# Reshaping an antibody Fv against a TldD/PmbA family protein

The target is a TldD/PmbA family protein from Hyphomicrobiales; the sequence used may be only one domain of it.

Target sequence: MDADRIVALVTAAGIELTDRRRSAKGDGWSLSFSNGTTVEVGDDGSARIAGKGARAVATLLDLPAASRGT

Starting antibody Fv, VH and VL, each numbered sequentially along its own chain: VH: EVQLVESGGGVVQPGGSLRLSCAASGFTLSDYSMHWVRQAPGKGLEWVSVIYGITGDIYYADSVKGRFSISRDDSKNSLYLQMNSLRTEDTALYYCAKKLGSVTRGEIEPKSGLGVWGQGTTVTVSS VL: QSVLTQPPSASGTPGQRVTISCSGSSSNIGDDLVNWYQQLPGTAPKLLIYSNNKRPSGVPDRFSGSKSGTSASLAISGLQSEDEADYYCAAVDDNEELVFGGGTKLTVL

Computed backbone of the complex, before any changes:
Amino acid sequence: MDADRIVALVTAAGIELTDRRRSAKGDGWSLSFSNGTTVEVGDDGSARIAGKGARAVATLLDLPAASRGT
Amino acid sequence: EVQLVESGGGVVQPGGSLRLSCAASGFTLSDYSMHWVRQAPGKGLEWVSVIYGITGDIYYADSVKGRFSISRDDSKNSLYLQMNSLRTEDTALYYCAKKLGSVTRGEIEPKSGLGVWGQGTTVTVSS
Amino acid sequence: QSVLTQPPSASGTPGQRVTISCSGSSSNIGDDLVNWYQQLPGTAPKLLIYSNNKRPSGVPDRFSGSKSGTSASLAISGLQSEDEADYYCAAVDDNEELVFGGGTKLTVL
């Protein structure tokens, strides 16, 4: 799963992207959304979902909200 | 056409075991989150378990945790529920259900909910 | 006793608008997308509304859903006799459990 696909899926549900930046380590992207959700997506396809509204975003991505990048 | 067909239900004594099967056709089962949902006679719907299509993560309702095991066999395009240490309160019609849409190649529109259900298979636990 | 609370019954006459409520908490409806299911007597449930207010293909536009805070509502306008069924709301909670409401039996008078 990559950042462009995550943005497309979440924004199609009416939740706006508010920030996209390269991660501090340079190994992925940090995405922030209008409902208070943050998604950390690695270049390896791993994803971590946190913040308010994380459950709804996890549902839209077909992931458990407790899912951690492993 | 997309179909789910459950089988393997029957009558067992308390403490017994059953294995339910759900044969999928018209789609690749491992691309989607798959659920078991049960309904006791005259009662409402109760979720039992999920296996996520993308991650393979598995979760159970507290009422079945440690007794039931969900699995899938990609070569047979089938979902299973192994039920051990059965109790009378496990008596129900058991449905398998497919989540509507997924984050797979070619699908961009996100969706939620259980969009495809089988007809159910009946499990009766009595002495 | 269901974590998502629905009225046990509702009724209306053909052509009327009926609403069915679903009351939850911040740990389920407040944080997740709400789905609604219709179950006709003797049949499997059918997905009626997903993602709070979206209709699957084949569901008429007289069915609509909404969510506000920790509550959700299903509305049926232009009520028809074939709408007589059980209706369930659902959401995933903070424990990764899918939670159903207790169900509402809709009678068309």

Every structure, contact and ranking described here was computed, and none was measured in a laboratory.

## VH: serine 112 to threonine

The first candidate carried the swap serine 112 to threonine in CDR-H3 of VH, and the modelled interaction got stronger. Ser112 had made only slight contact with the target's Thr59. Thr112 packed against Thr59 and Leu60, near the end of a target helix. Threonine's extra methyl group probably helped by filling a little more space. Other contacts shifted too: the backbones of VH Arg105 and Gly106 gained hydrogen bonds to the target's Arg5, while VH Lys99 lost one to the backbone of Thr59. The swap was kept, and Thr112 became part of the working design.

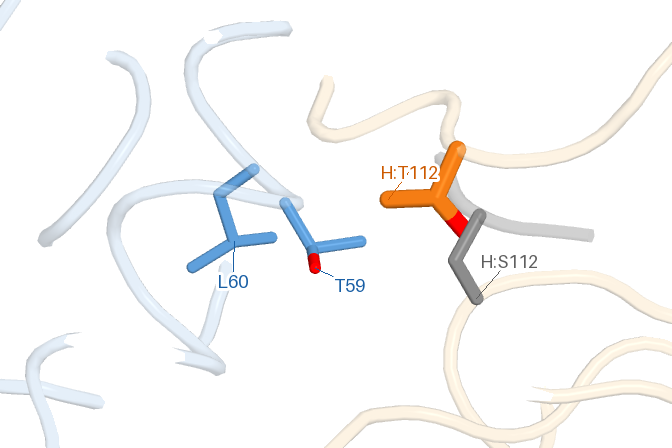
VH serine 112 to threonine, with the old side chain in gray, the new one in orange and the target's Thr59 and Leu60 in blue. In every panel, a dashed line is a polar contact in that particular model; the text counts only contacts that most of the models share.

## VH: isoleucine 108 to glycine

The next candidate took isoleucine 108 to glycine, also in CDR-H3, and predicted binding was essentially unchanged. Ile108 had packed on the target's Ala8; Gly108 had only a faint contact with Ala12. Around it, VH Lys99 regained its hydrogen bond to the backbone of Thr59 and VH Pro110 reached Leu9, but the backbone hydrogen bonds from Arg105 and Gly106 to the target's Arg5 disappeared. These gains and losses may roughly cancel, which would fit the flat result. The working design kept Ile108.

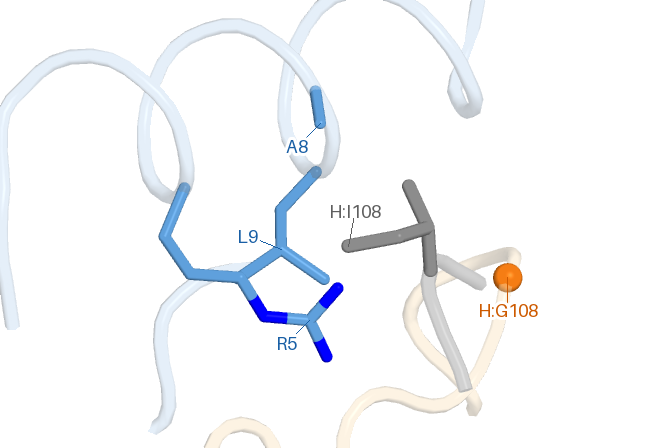
VH isoleucine 108 to glycine, shown with the target's Arg5, Ala8 and Leu9.

## VH: tyrosine 52 to leucine

Tyrosine 52 to leucine, in CDR-H2, gave a candidate inferior by the score. Tyr52 had packed across Asp62, Leu63 and Pro64, a loop of the target that follows a helix. Leu52 touched only Pro64 of the three, and the neighbouring VH residues Asp57 and Tyr59 lost their packing on that proline. New hydrogen bonds, from the backbone of VH Gly53 to Asp62 and from Lys99 to the backbone of Thr59, did not make up the difference. A likely reason is that leucine is smaller than tyrosine and lacks its flat aromatic ring. Tyr52 stayed in the working design.

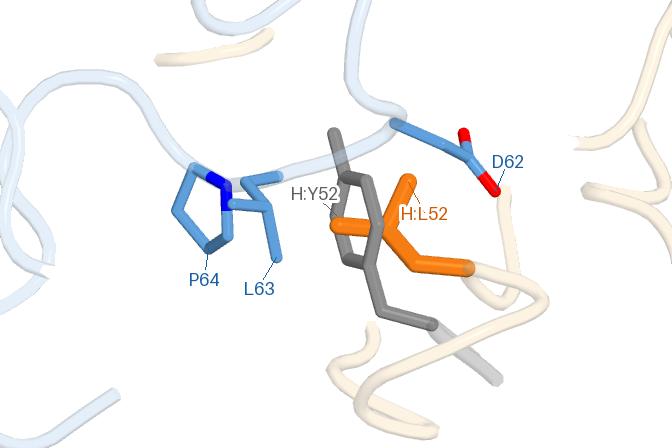
VH tyrosine 52 to leucine, shown with the target's Asp62, Leu63 and Pro64.

## VL: aspartate 32 to asparagine

In CDR-L1 of VL, the swap aspartate 32 to asparagine was expected to reduce affinity. The two side chains are nearly the same size, and Asn32 kept both the packing on the target's Arg55 and the hydrogen bond to Thr59, losing only its packing on Thr59. What asparagine lacks is the negative charge. No salt bridge had been modelled from Asp32, but a negative charge beside a positively charged arginine is plausibly favourable even so. Several small changes elsewhere, in both chains, leave some doubt. The working design kept Asp32.

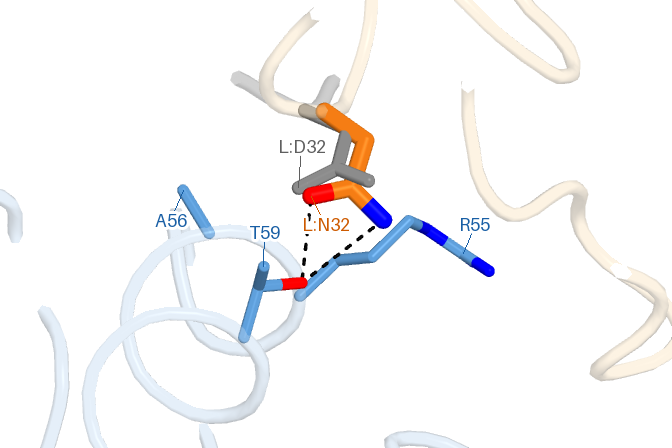
VL aspartate 32 to asparagine, shown with the target's Arg55, Ala56 and Thr59.

## VH: tyrosine 52 to phenylalanine

This candidate returned to CDR-H2 with tyrosine 52 to phenylalanine, and the score barely moved. Phe52 packed on Asp62, Leu63 and Pro64, just as Tyr52 had. The swap removes only the hydroxyl group and leaves the aromatic ring in place, so the hydroxyl appears to contribute little here. With nothing gained, tyrosine remained in the working design.

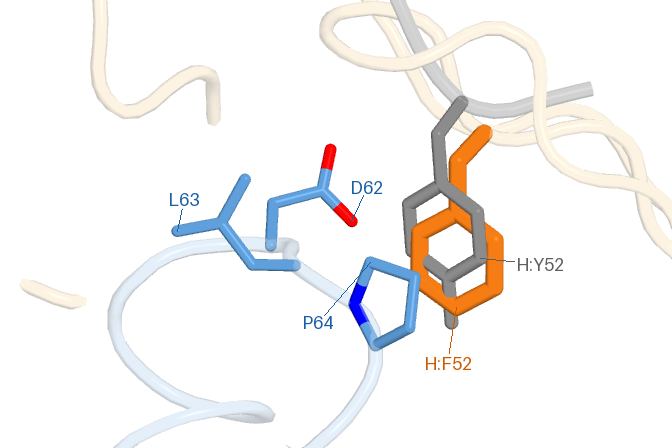
VH tyrosine 52 to phenylalanine, shown with the target's Asp62, Leu63 and Pro64.

## VH: tyrosine 52 to asparagine

With tyrosine 52 to asparagine, the modelled interface deteriorated severely. The prediction gave no trustworthy placement of this candidate on the target, so there are no new contacts to set beside Tyr52's packing on Asp62, Leu63 and Pro64. Asparagine is small, polar and not aromatic, and it probably cannot replace the broad contact that a large ring makes with Leu63 and Pro64. The working design was left as it was.

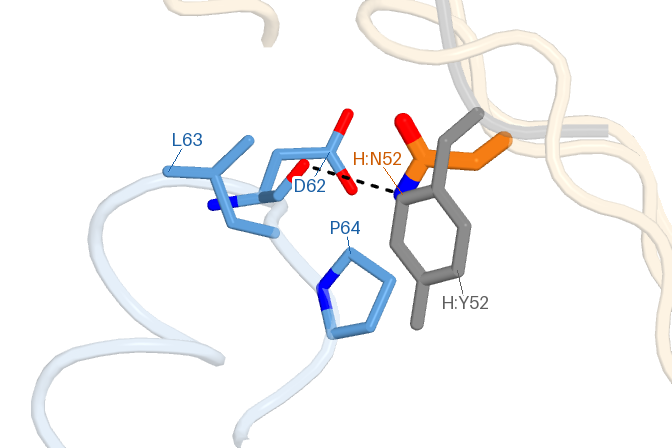
VH tyrosine 52 to asparagine, shown with the target's Asp62, Leu63 and Pro64.

## VH: tyrosine 52 to histidine

Tyrosine 52 to histidine also brought a large drop in predicted binding. Again the model could not settle on a reliable pose, and the contacts of His52 cannot be described. Histidine does have an aromatic ring, but a smaller and more polar one than tyrosine or phenylalanine. Aromaticity alone therefore seems insufficient at this position; size and a largely nonpolar face probably matter as well. Tyr52 was retained.

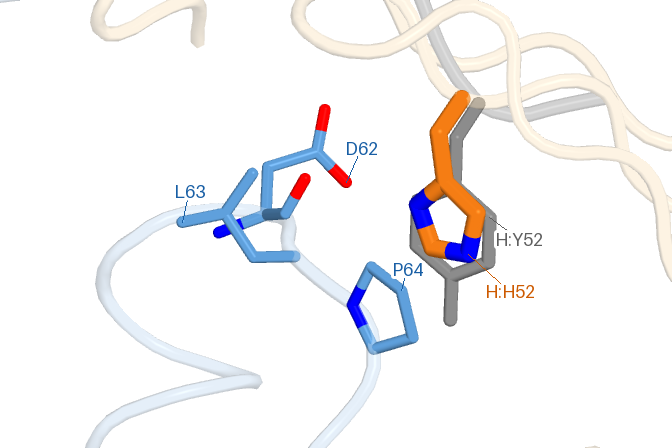
VH tyrosine 52 to histidine, shown with the target's Asp62, Leu63 and Pro64.

## VL: aspartate 93 to glycine

For aspartate 93 to glycine, in CDR-L3 of VL, predicted binding held level. Asp93 had met the target's Arg55 through a hydrogen bond from its own backbone, and Gly93 made the same one. Because glycine has no side chain beyond a hydrogen, the aspartate side chain was probably doing little at the interface, despite its charge. The swap was not carried forward.

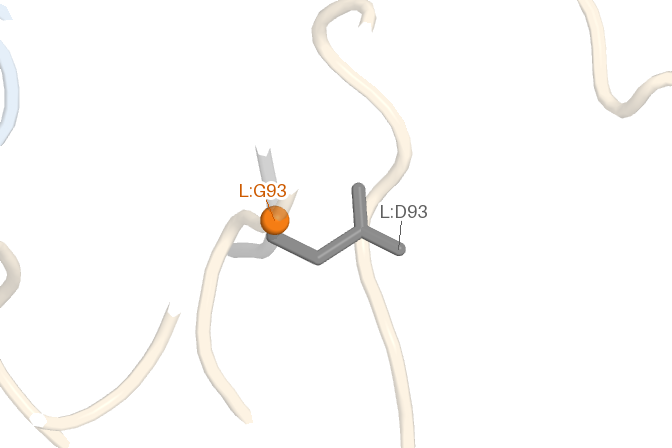
VL aspartate 93 to glycine, where no target residue lies close enough to be drawn.

## VH: serine 33 to glycine

The candidate with serine 33 to glycine, in CDR-H1, showed a weaker modelled interaction. Ser33 had made two kinds of hydrogen bond to the target's Asp62, one from its backbone and one from its side chain. Gly33 kept the first but had no side chain with which to make the second. That loss is the likeliest reason for the decline, although VL Asp31 also lost its packing on Arg55. A regained hydrogen bond from VH Lys99 to the backbone of Thr59 was not enough to compensate. Ser33 stayed.

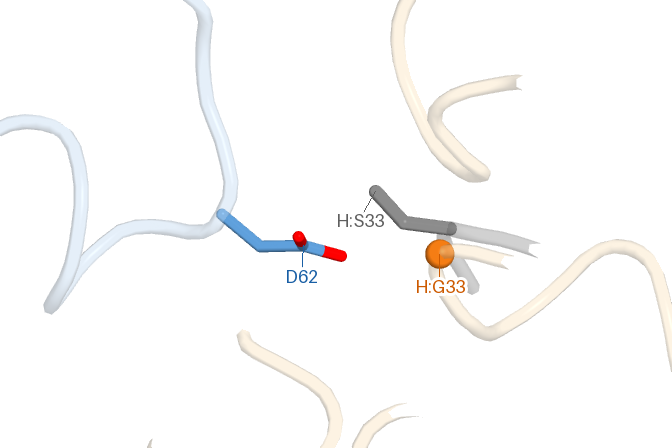
VH serine 33 to glycine, shown with the target's Asp62.

## VH: threonine 104 to phenylalanine

Threonine 104 to phenylalanine, in CDR-H3, was predicted to bind less well. Thr104 had only brushed the target's Met1 and Arg5, and Phe104 found no lasting contact at all. Nearby, the backbone of VH Arg105 lost its hydrogen bond to Arg5, Ile108 came away from Ala8, and Pro110 exchanged Ala13 for Leu9. The bulky aromatic side chain apparently had nothing to pack against and may have disturbed its neighbours. The working design kept Thr104.

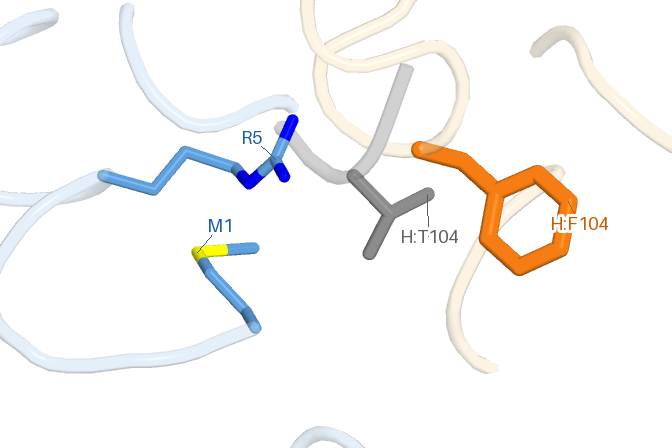
VH threonine 104 to phenylalanine, shown with the target's Met1 and Arg5.

## VH: proline 110 to isoleucine

Another CDR-H3 swap, proline 110 to isoleucine, came out inferior by the score. Pro110 had packed on Ala12, Ala13 and Leu60 of the target; Ile110 packed on Leu9 and Ala12. VH Thr104 gained a hydrogen bond to Arg5 and packing on Leu9, yet VH Val103 lost its contacts with Met1 and Leu9 and its backbone hydrogen bond to Arg5. Both side chains at 110 are nonpolar, so polarity does not account for the result; the losses at Val103 may be part of it. Pro110 was retained.

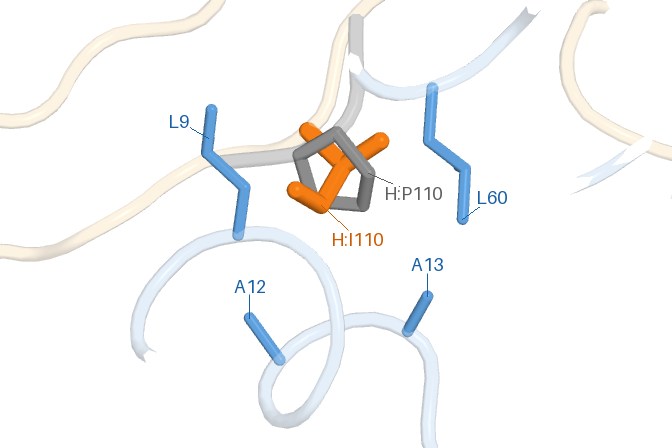
VH proline 110 to isoleucine, shown with the target's Leu9, Ala12, Ala13 and Leu60.

## VH: lysine 99 to arginine

Lysine 99 to arginine, at the start of CDR-H3, produced a large improvement in predicted binding. Lys99 had formed a salt bridge with the target's Asp62. Arg99 kept that salt bridge, packed on Asp62 as well, and added hydrogen bonds from its side chain to the backbone of Thr59 and Leu60. Both residues are positively charged, so the gain probably comes from arginine's larger head group, which can form more hydrogen bonds at once. Arg99 joined Thr112 in the working design.

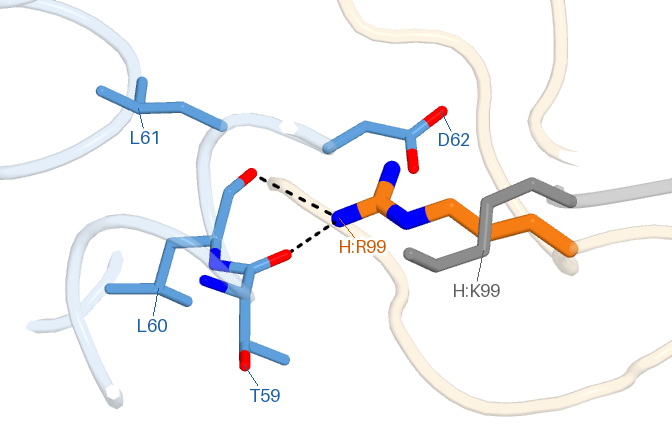
VH lysine 99 to arginine, shown with the target's Thr59, Leu60, Leu61 and Asp62.

## VH: glycine 106 to tyrosine

With glycine 106 to tyrosine, in the middle of CDR-H3, the modelled interface deteriorated. Gly106 had lain lightly against the target's Arg5, whereas Tyr106 made no stable contact with the target. VH Val103 picked up packing on Arg5 but lost it on Met1, Leu61 and Asp62. A large side chain where there had been none may have pushed the loop out of its earlier arrangement, at the expense of Val103. Gly106 remained in the working design.

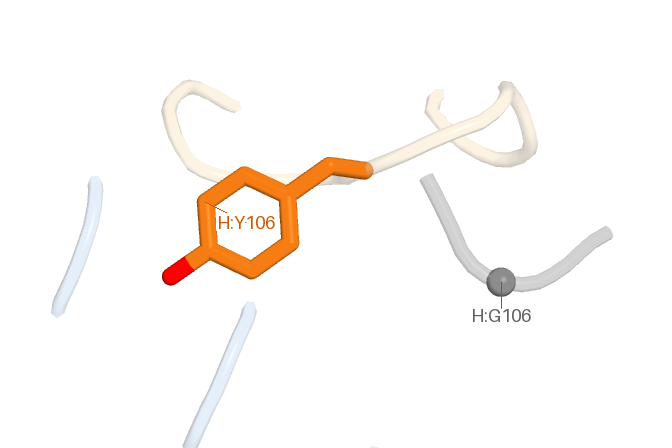
VH glycine 106 to tyrosine, with the old binder laid onto the new pose and no target residue close enough to be drawn.

## VL: aspartate 32 to phenylalanine

A second swap at this CDR-L1 position, aspartate 32 to phenylalanine, was expected to reduce affinity. Phe32 packed on the target's Arg55 and Ala65, but the hydrogen bond from Asp32 to Thr59 was gone. The surroundings of Arg55 were rearranged: VL Asp31 and Asp94 formed salt bridges with it, while VL Glu96 lost its own. Phenylalanine is uncharged and its side chain cannot form an ordinary hydrogen bond, which probably makes it a poor replacement here. Asp32 was kept.

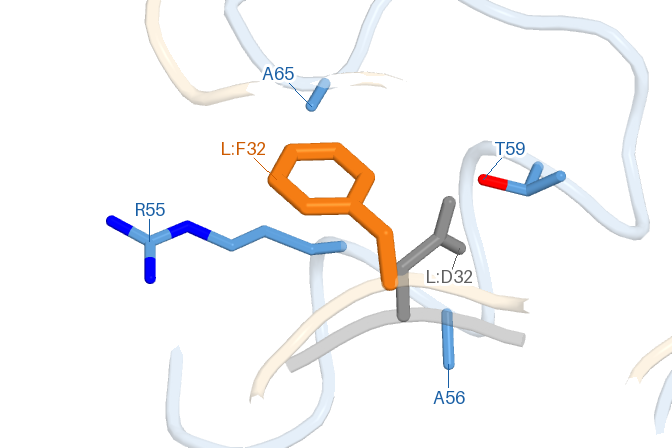
VL aspartate 32 to phenylalanine, shown with the target's Arg55, Ala56, Thr59 and Ala65.

## VH: isoleucine 108 to glycine, with Arg99 in place

Isoleucine 108 to glycine was tried again, now alongside Arg99, and this time predicted binding improved. Ile108 had grazed Arg5, Ala8, Leu9 and Ala12 of the target without packing firmly on any of them, and Gly108 still grazed Leu9 and Ala12. The one new contact was VH Glu109 packing on Ala12. So modest a change does not really explain the gain, though removing a bulky side chain that did little may have eased the fit. The same swap had been neutral beside Lys99, so its benefit seems to depend on context. Gly108 entered the working design with Arg99 and Thr112.

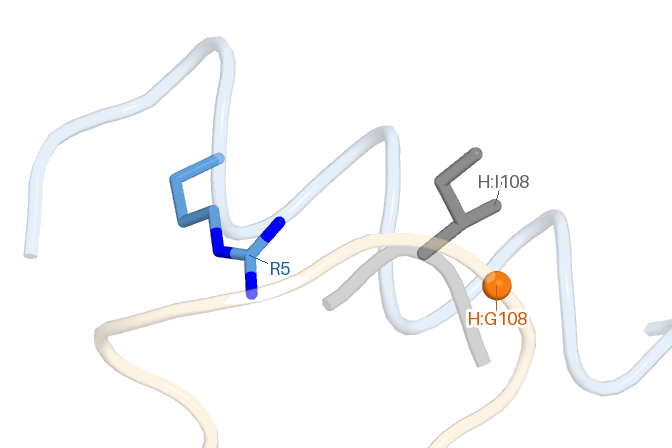
VH isoleucine 108 to glycine in the design carrying Arg99, shown with the target's Arg5.

## VH: arginine 99 to glycine

Arginine 99 to glycine made the modelled interaction very much weaker. The salt bridge with Asp62 and the hydrogen bonds to the backbone of Thr59 and Leu60 all vanished, leaving Gly99 in faint contact with Asp62. VH Val103 also lost its packing on Met1 and Leu9 and its backbone hydrogen bond to Arg5. Glycine offers neither charge nor reach, which probably accounts for much of the fall. Arg99 stayed.

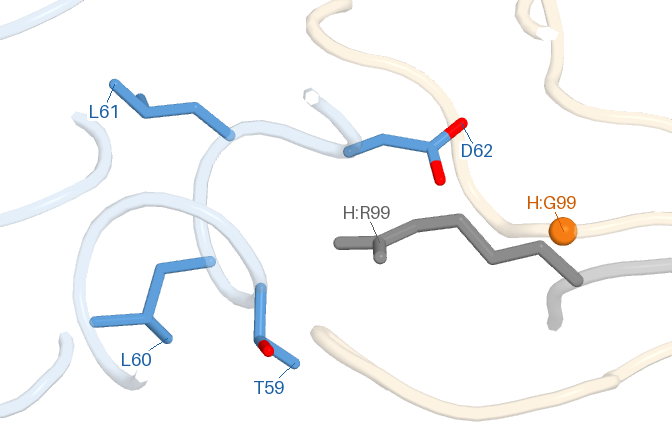
VH arginine 99 to glycine, shown with the target's Thr59, Leu60, Leu61 and Asp62.

## VH: threonine 112 to tyrosine

Threonine 112 to tyrosine sharply reduced predicted binding. Tyr112 packed on Thr59 and Leu60, the same two target residues that Thr112 had touched. Nearby, VH Glu109 lost its packing on Ala12, and Pro110 gained Ala12 but lost Leu60. These contacts do not explain so large a drop; crowding by the much bigger side chain is one possibility. The working design kept Thr112.

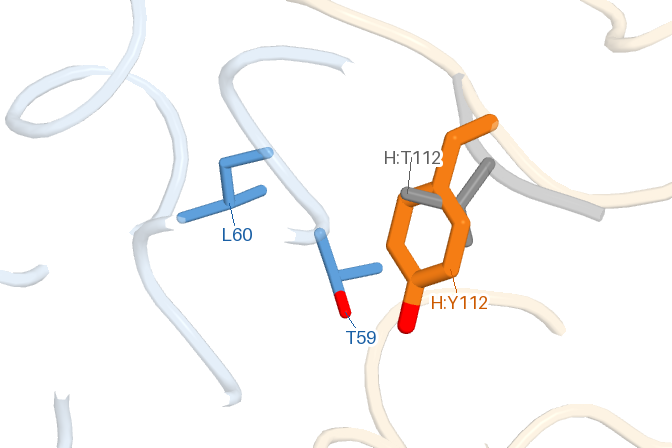
VH threonine 112 to tyrosine, shown with the target's Thr59 and Leu60.

## The overall best design

The best design overall carries three swaps in VH: lysine 99 to arginine, isoleucine 108 to glycine and serine 112 to threonine. VL is unchanged. Its predicted binding is far better than that of the starting design, and its modelled interface is confident.

Final design, VH and VL: VH: EVQLVESGGGVVQPGGSLRLSCAASGFTLSDYSMHWVRQAPGKGLEWVSVIYGITGDIYYADSVKGRFSISRDDSKNSLYLQMNSLRTEDTALYYCAKRLGSVTRGEGEPKTGLGVWGQGTTVTVSS VL: QSVLTQPPSASGTPGQRVTISCSGSSSNIGDDLVNWYQQLPGTAPKLLIYSNNKRPSGVPDRFSGSKSGTSASLAISGLQSEDEADYYCAAVDDNEELVFGGGTKLTVL

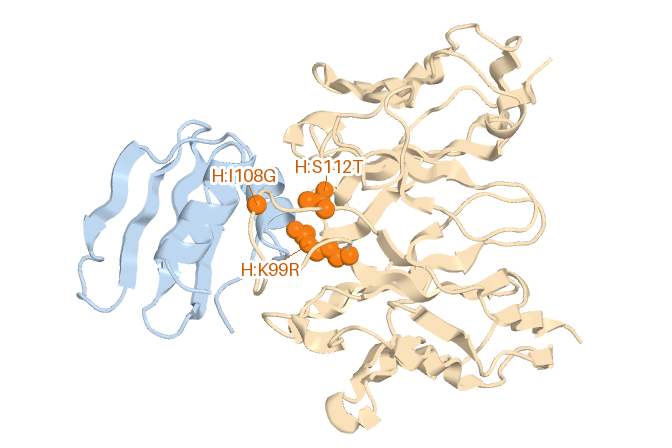
The whole final complex, with the target in pale blue, the binder in pale orange and the side chains that differ from the start as orange spheres.

## What this target wants from a binder

The predictions favor a positive charge at VH 99, facing the target's Asp62. Arginine did much better than lysine, probably because it also reached the backbone of Thr59 and Leu60, and glycine was very costly. At VH 52, they favor a large, mostly nonpolar aromatic residue against Leu63 and Pro64: tyrosine and phenylalanine were equivalent, leucine was worse, and asparagine and histidine were much worse. Serine suits VH 33, where its side chain adds a hydrogen bond to Asp62.

Around the target's Arg55, the predictions favor keeping aspartate at VL 32, since neither asparagine nor phenylalanine matched it. VL Glu96, which forms a salt bridge with Arg55 in the final model, looks worth preserving but was never varied. The side chain at VL 93 seems free to change, at least to glycine.

The rest of CDR-H3 calls for restraint in size. Threonine was the best of three residues tried at VH 112, ahead of serine and far ahead of tyrosine. Proline beat isoleucine at VH 110. Large aromatic residues are best avoided at VH 104 and 106, where the ones tried found no steady contact. Glycine at VH 108 is favored with Arg99 present, but it made no difference beside Lys99, so that lesson should be retested whenever its surroundings change.